The binder, a nanobody, covers an exposed strand and the neighboring loop and helix residues of its target, the Cys-tRNA(Pro)/Cys-tRNA(Cys) deacylase from Cyanobacteriota.

Target sequence: MKTNAARLLDALDIDYGILTYPVDPNNLVAGATADKLGLPHDQVFKTLVIRGDRNGICLAVLAANAQLNLKALAKLTKDRKVLPVPLKEVQPLTGYIRGGVTALACKRHYPTYVDEWIEAHDHIAVSAGMRGAMLWLTPQDYIKATQATVGAIAM

Starting nanobody: QVQLVETGGGLVQAGGSLRLSCAASGRTISKYSIAWFRQAPGTEREFVALIHWLGFILYADSVKGRFVISRDNDKNMAYLQMNSLKSEDTAIYYCGATRGKEIPLGVSEDEFDYWGQGTQVTVSS

The predicted pose of the binder on its target:
């Protein structure tokens, strides 16, 4: 199987693995996915779609077991306030469905902000852009592929 | 074209340990995922452990906490350290290799392109 996120990594000549797992449509949270893969919850990263009041849509990437620090993110985006978008807006904005959101190869390019904890691991897991598949790669390659800004955005 | 040879099998008492080795030749295994499977008489070959070429590791539930898979790409070797052995671990152990990027949680022998001839492990009570 090849997703648009995987195609982007191939085009960038980035090494990655694909970890597949059974999907529970009643439990799509990243922590449950980490449990299925036998990974620590802070080695699986979730992607949130965020709207800022001045600069528009951005993506926030943080560990499955962390919460987004909205004030810290707003400082980095140079917005006064940022808020997660309603779930119904996620697919129109990114091209991805809930449980399969990734910062890689969204249908439009969005500024991406990743929590600094991502650098604590030699490899990390992020959604492949579909339910039931995670990409396994180095955080350095992930930051390169997303052109992400690294900051302290989790609490 | 990878050739795989398993060594390190033998007879061991329950509670004991063995270390299996999988020696590869023909190509370096640095871009190959390596798995161990085992087969007891009258059963199908079952998954034991996998190490992806990027370092991701999976174990079957029956061996978690007792077995440790590892690799040494410089020596073109993979290993299975088997601790706290039980009589139900008695089987022929096979190593397999694949270049595939996908790792399903239900690791199937069909995912692997190359196999060794196996090494016997016998656990006595």
């Amino acid at each position: 199987m090849k997703t648009n996120a995987a195609r982007l990594l191939d085009a960038l000549d980035i090494d990655y693995g694909i970890l597949t797992y059974p999907v529970d449509p009643n439990n799509l949270v990243a922590g449950a996915t980490a449990d299925k893969l036998g990974l620590p919850h802070d080695q699986v990263f979730k992607t949130l779609v965020i709207r800022g009041d001045r600069n528009g849509i951005c993506l926030a990437v943080l560990a499955a077991n962390a919460q987004l620090n909205l004030k810290a993110l707003a400082k980095l985006t140079k917005d006064r306030k940022v808020l997660p978008v309603p779930l119904k807006e996620v697919q129109p904005l990114t091209g991805y469905i809930r449980g399969g959101v990734t910062a890689l190869a969204c249908k439009r390019h969005y500024p991406t902000y990743v929590d600094e904890w991502i650098e604590a691991h030699d490899h990390i897991a992020v959604s492949a852009g579909m339910r039931g598949a995670m990409l396994w790669l180095t955080p350095q390659d992930y930051i390169k592929a997303t052109q992400a800004t690294v900051g302290a955005i989790a609490m | 074209q990878v050739q795989l040879v398993e060594t390190g099998g033998g007879l061991v008492q329950a509670g004991g340990s063995l270390r299996l080795s999988c020696a590869a030749s023909g190509r370096t295994i640095s871009k190959y995922s390596i798995a161990w499977f085992r087969q007891a008489p009258g059963t199908e070959r079952e998954f034991v452990a996998l190490i992806h070429w990027l370092g991701f590791i999976l174990y079957a539930d029956s061996v978690k906490g007792r077995f440790v898979i590892s690799r040494d790409n410089d020596k073109n070797m993979a290993y299975l350290q088997m601790n706290s052995l039980k009589s139900e671990d008695t089987a022929i152990y096979y190593c397999g290799a694949t270049r595939g990027k996908e790792i399903p949680l239900g690791v199937s022998e069909d995912e692997f392109d190359y196999w060794g001839q196996g090494t016997q492990v016998t656990v006595s009570s």

All structures and binding effects here are computed estimates, not measurements. Numbering is sequential along each chain rather than by an antibody scheme.

At the start, the binder's CDR3 forms backbone hydrogen bonds with the strand, joining Lys101 to target Ile18 and Ile103 to target Ile18 and Thr20. In CDR2, Leu54 and Phe56 lie against target Trp136. Each mutant is made from the best design so far, called the template, and compared with it.

## Mutant 1: L105V

Does L105V raise predicted binding? It does. In CDR3, Leu105 rests against target Tyr21 and Lys36. Valine keeps Tyr21, trades Lys36 for Leu37 and adds a backbone hydrogen bond with target Thr20. The shorter hydrophobic side chain may let the loop settle closer to the strand. This mutant becomes the template.

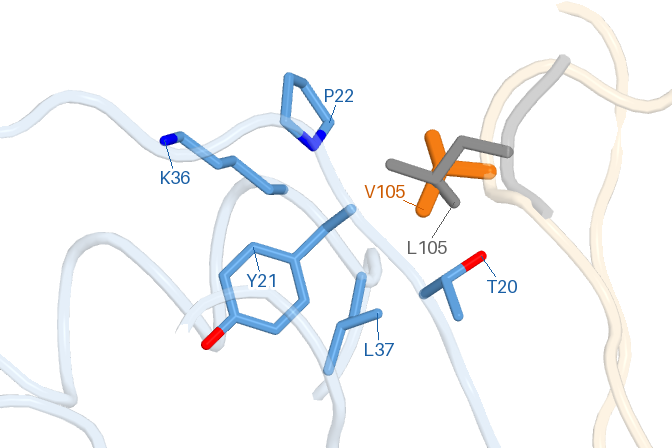
L105V beside target Thr20, Tyr21, Lys36 and Leu37, with the old side chain gray, the new one orange and target residues blue. Dashes in these pictures mark polar contacts in a single prediction; the text counts only contacts that most of the models share.

## Mutant 2: K31R

Weaker or stronger: the binder with K31R? Neither, by prediction. Lysine and arginine at this CDR1 position both form a salt bridge with target Asp15, so either positive charge seems to serve. The template keeps Lys31.

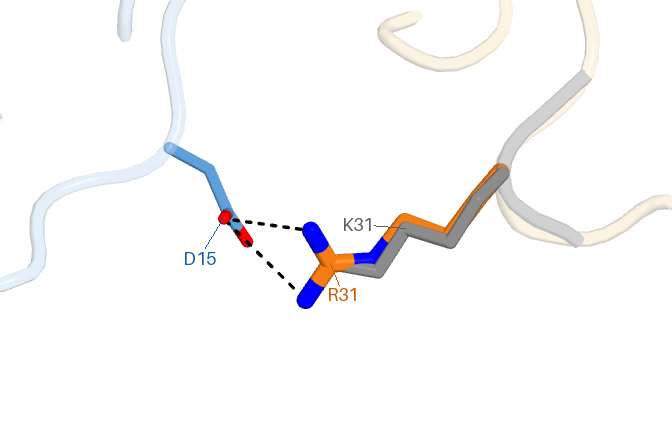
K31R beside target Asp15.

## Mutant 3: F56M

Is the binder worse than the template after F56M? Yes, it is predicted to bind far worse. Phe56 in CDR2 covers a hydrophobic patch of target Leu19, Leu39 and Trp136. With methionine, the binder cannot be placed reliably, so its contacts are unknown. A flexible chain may be a poor substitute for the broad ring. Phe56 stays.

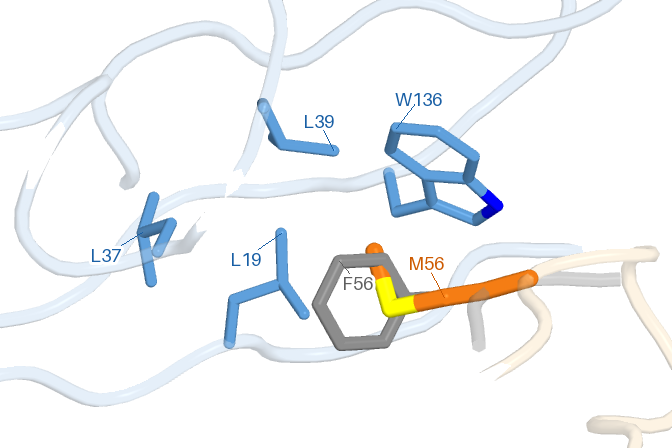
F56M with target Leu19, Leu39 and Trp136.

## Mutant 4: E102I

What is the expected outcome of E102I? Probably greatly diminished binding. Glu102 in CDR3 hydrogen-bonds to the backbone of target Met1 and leans on target Ile18. Isoleucine's side chain cannot form that bond, which may matter, though this mutant yields no trustworthy complex to confirm it. The mutation is dropped.

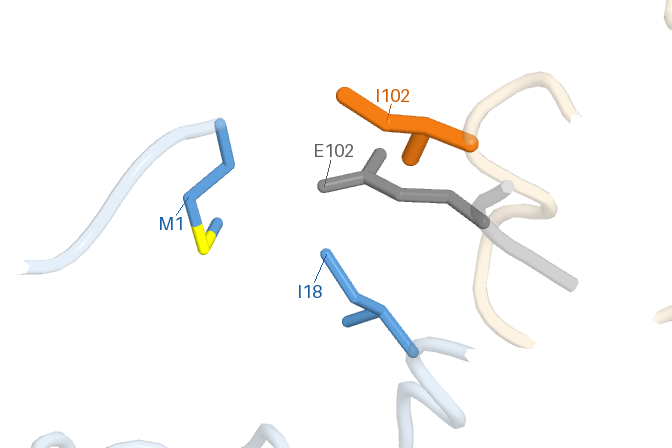
E102I laid onto the template's pose, with target Met1 and Ile18.

## Mutant 5: F56G

Which is predicted to bind more tightly, the F56G mutant or the template? The template, by far. Glycine removes the whole side chain that meets target Leu19, Leu39 and Trp136, and the binder's placement becomes uncertain. Lost hydrophobic contact and a looser CDR2 are plausible causes. The template stands.

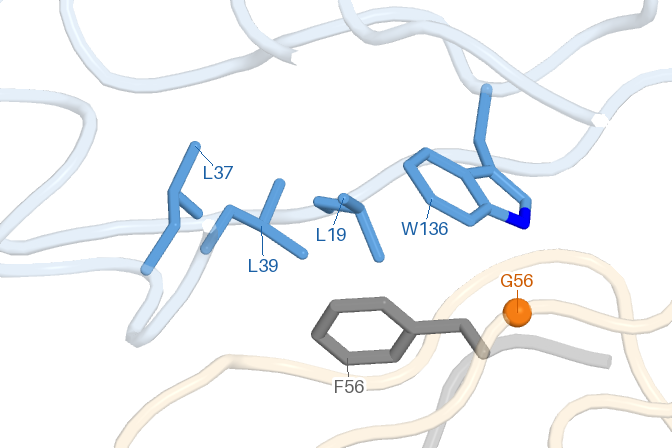
F56G with target Leu19, Leu39 and Trp136.

## Mutant 6: F56I

Does F56I raise predicted binding? It doesn't; it lowers it sharply. Again no dependable complex emerges. Hydrophobicity alone seems insufficient for target Leu19, Leu39 and Trp136, and isoleucine, branched close to the backbone, may lack the ring's reach. Phe56 is kept.

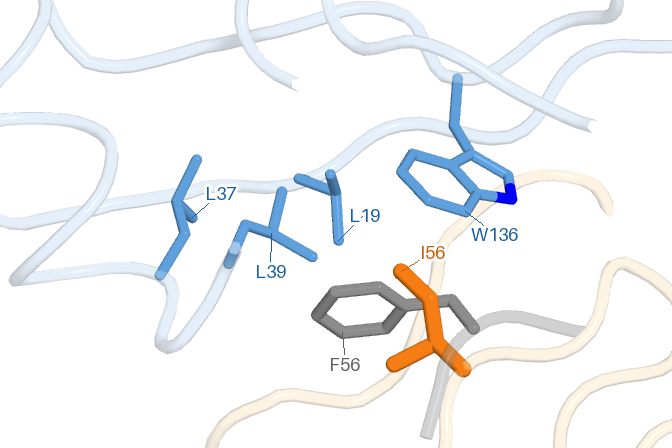
F56I with target Leu19, Leu39 and Trp136.

## Mutant 7: V105S

Weaker or stronger: the binder with V105S? Weaker, as modelled. Serine preserves the backbone hydrogen bond with target Thr20 but gives up valine's packing against Tyr21 and Leu37. This suggests that nonpolar contact matters alongside the bond. Val105 stays.

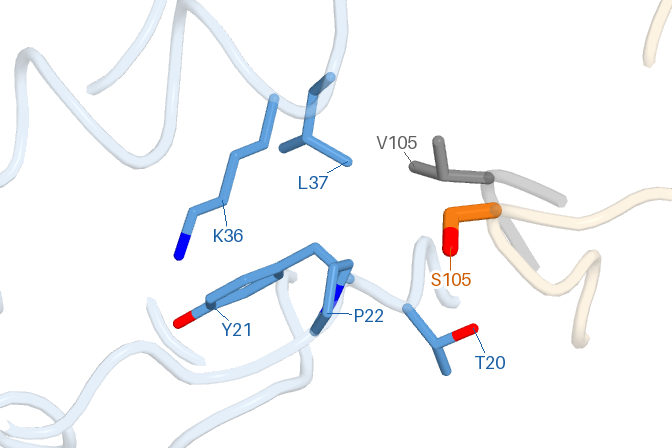
V105S with target Thr20, Tyr21 and Leu37.

## Mutant 8: L54V

Is the binder worse after L54V? Yes, computed binding falls. Leu54 in CDR2 touches target Asp15, Tyr16 and Trp136, with a backbone hydrogen bond to Trp136. Valine touches the same residues, but the bond switches to target His123, and binder Lys101 gains packing against target Ile18. The shorter side chain may fill the site less well. Leu54 is retained.

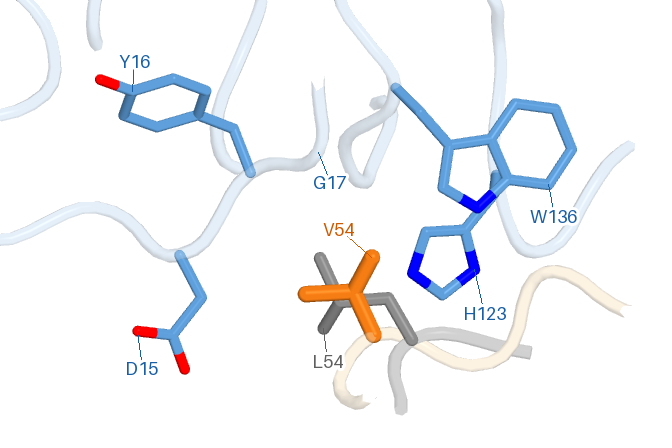
L54V with target Asp15, Tyr16, His123 and Trp136.

## Mutant 9: L54I

What is the expected outcome of L54I? Probably diminished binding. Isoleucine keeps leucine's packing partners and the backbone bond to target Trp136, and adds one to target His123. These contacts do not explain the loss, although, like valine, isoleucine branches next to the backbone and may fit awkwardly. The template is unchanged.

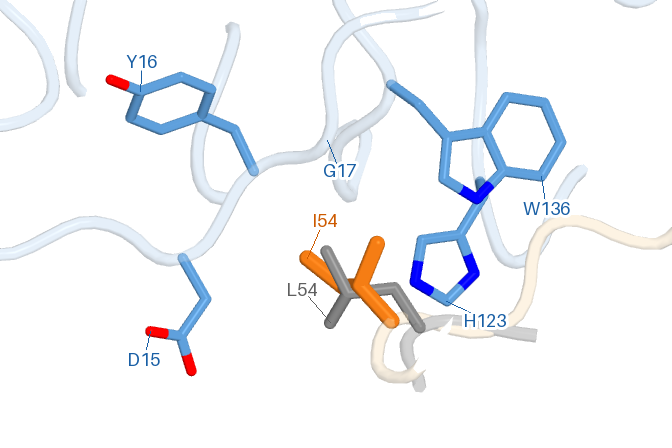
L54I with target Asp15, Tyr16, His123 and Trp136.

## Mutant 10: P104N

Which is predicted to bind more tightly, the P104N mutant or the template? The mutant, by a wide margin. Pro104 in CDR3 only grazes target Thr20, whereas asparagine hydrogen-bonds to it. An amide suits this polar strand residue, and removing proline's rigid ring may also help the loop adjust. This mutant becomes the template.

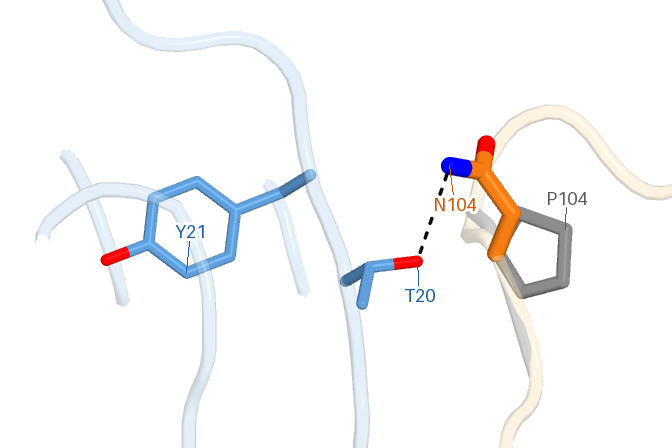
P104N with target Thr20 and Tyr21.

## Mutant 11: H52M

Does H52M raise predicted binding? It does. His52 in CDR2 makes only glancing contact with target Gly17 and Trp136. Methionine lies against target Leu19, probably extending the hydrophobic cover that binder Phe56 provides. H52M joins L105V and P104N in the template.

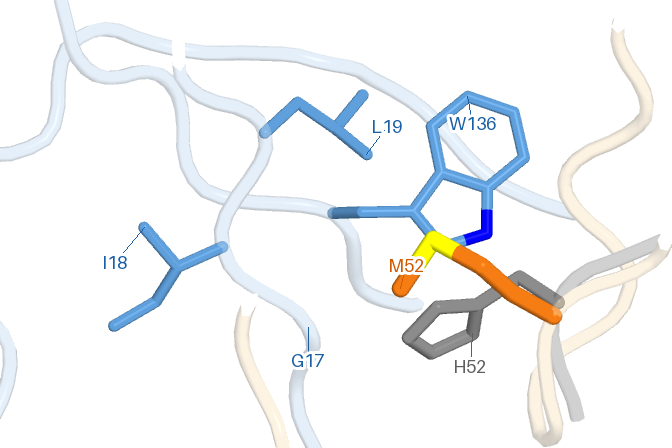
H52M with target Gly17, Leu19 and Trp136.

## Mutant 12: G55H

Weaker or stronger: the binder with G55H? Neither; modelled binding is about the same. Glycine and histidine alike merely brush target Trp136, so the added CDR2 side chain appears to find little to hold. Gly55 stays.

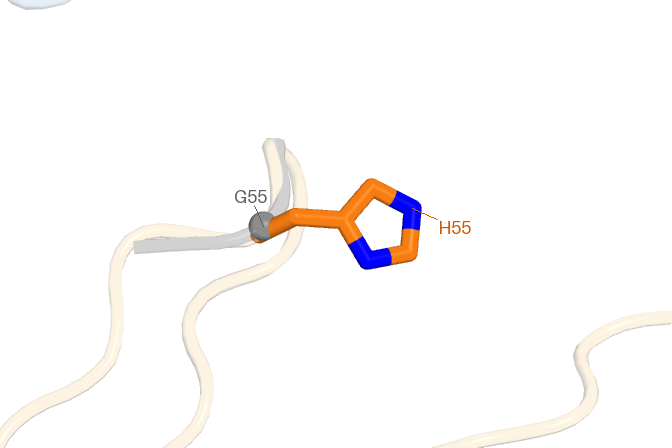
G55H, with no target residue close enough to be drawn.

## Mutant 13: F56L

Is the binder worse after F56L? Yes, it is predicted to bind less well. Leucine still meets target Leu19, Leu39 and Trp136, and binder Trp53 gains contact with target Tyr16. The partners alone do not account for the decline; perhaps leucine covers them less fully than a flat ring. The mutation is dropped.

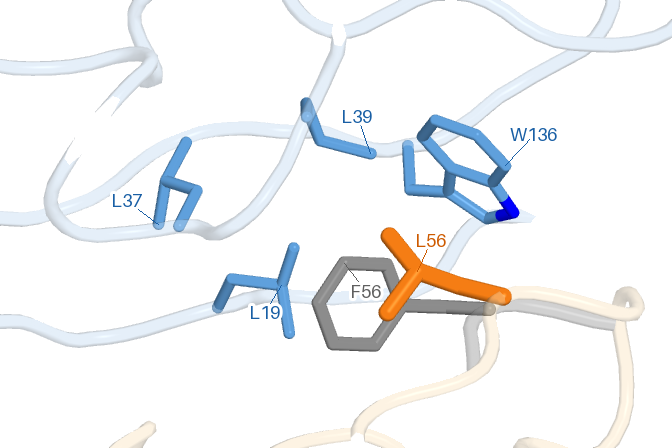
F56L with target Leu19, Leu39 and Trp136.

## Mutant 14: F56Q

What is the expected outcome of F56Q? Probably weaker binding. Glutamine keeps target Leu19 and Trp136 but loses Leu39, and binder Val105 loses target Leu37. Elsewhere, binder Trp53 gains packing against target Tyr16 and a hydrogen bond to its backbone, while binder Leu58 reaches target Leu19. These gains apparently cannot offset a polar amide on a hydrophobic patch. Phe56 stays.

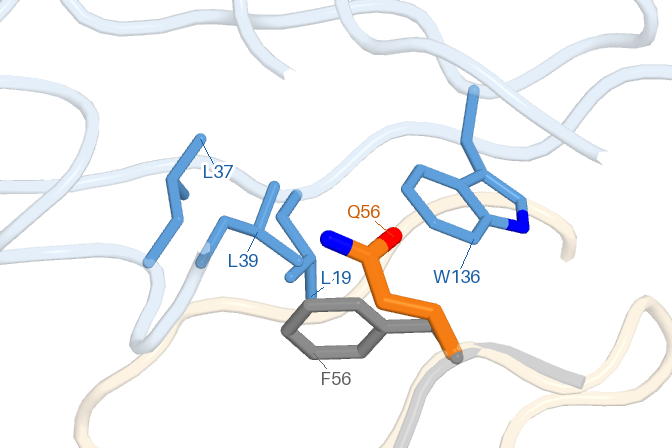
F56Q with target Leu19, Leu37, Leu39 and Trp136.

## Mutant 15: N104L

Which is predicted to bind more tightly, the N104L mutant or the template? The template, by a long way. Leucine touches target Thr20 without asparagine's hydrogen bond, and binder Val105 loses contact with target Tyr21. The benefit of Asn104 therefore seems to involve its polar bond, beyond simply replacing proline. Asn104 is kept.

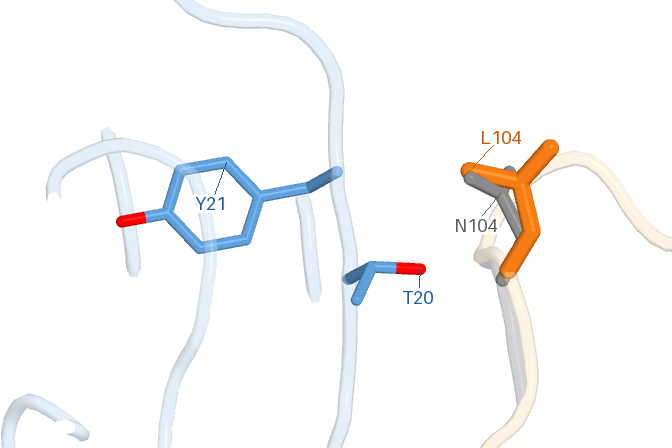
N104L with target Thr20 and Tyr21.

## Mutant 16: L54H

Does L54H raise predicted binding? It doesn't; it lowers it greatly. Histidine hydrogen-bonds to the backbone of target Tyr16 and rests against Tyr16 and Gly17, but loses leucine's packing with Asp15 and Trp136. The backbone bond to target Trp136 gives way to one with His123. Leaving the tryptophan probably costs more than the new contacts return. Leu54 stays.

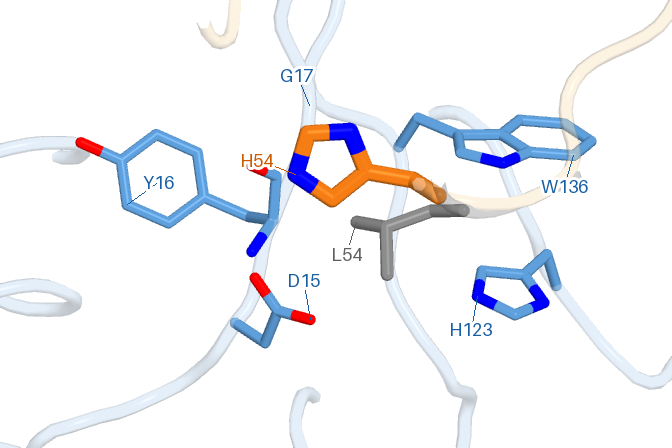
L54H with target Asp15, Tyr16, Gly17, His123 and Trp136.

## What the target wants

The best design carries H52M, P104N and L105V. It has a confidently modelled interface and is predicted to bind far better than the starting nanobody.

Final sequence: QVQLVETGGGLVQAGGSLRLSCAASGRTISKYSIAWFRQAPGTEREFVALIMWLGFILYADSVKGRFVISRDNDKNMAYLQMNSLKSEDTAIYYCGATRGKEINVGVSEDEFDYWGQGTQVTVSS

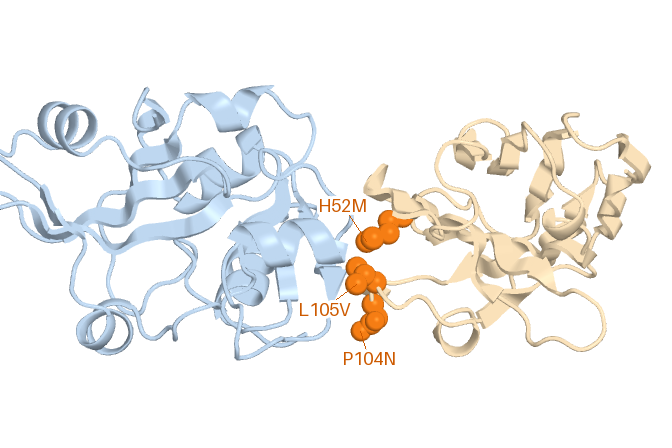
The final complex, with the target pale blue, the binder pale orange and the side chains that differ from the start as orange spheres.

The predictions favor a CDR3 whose backbone, at positions 101, 103 and 105, pairs with the target strand at Ile18 and Thr20. Binder position 104 does best with asparagine bonding to target Thr20, and 105 with a compact hydrophobic valine against target Tyr21 and Leu37. In the final complex, binder Lys101 also forms a salt bridge with target Asp10, and binder Glu102 lies against target Ile18 and Thr20.

In CDR2, they favor well-shaped nonpolar side chains around target Leu19, Leu39 and Trp136: methionine at 52, leucine at 54 and phenylalanine at 56. Arginine at 31 and histidine at 55 offer no predicted gain. The changes to avoid, by these predictions, are beta-branched residues or histidine at 54, smaller nonaromatic residues at 56, isoleucine at 102, proline or leucine at 104, and a small polar serine at 105.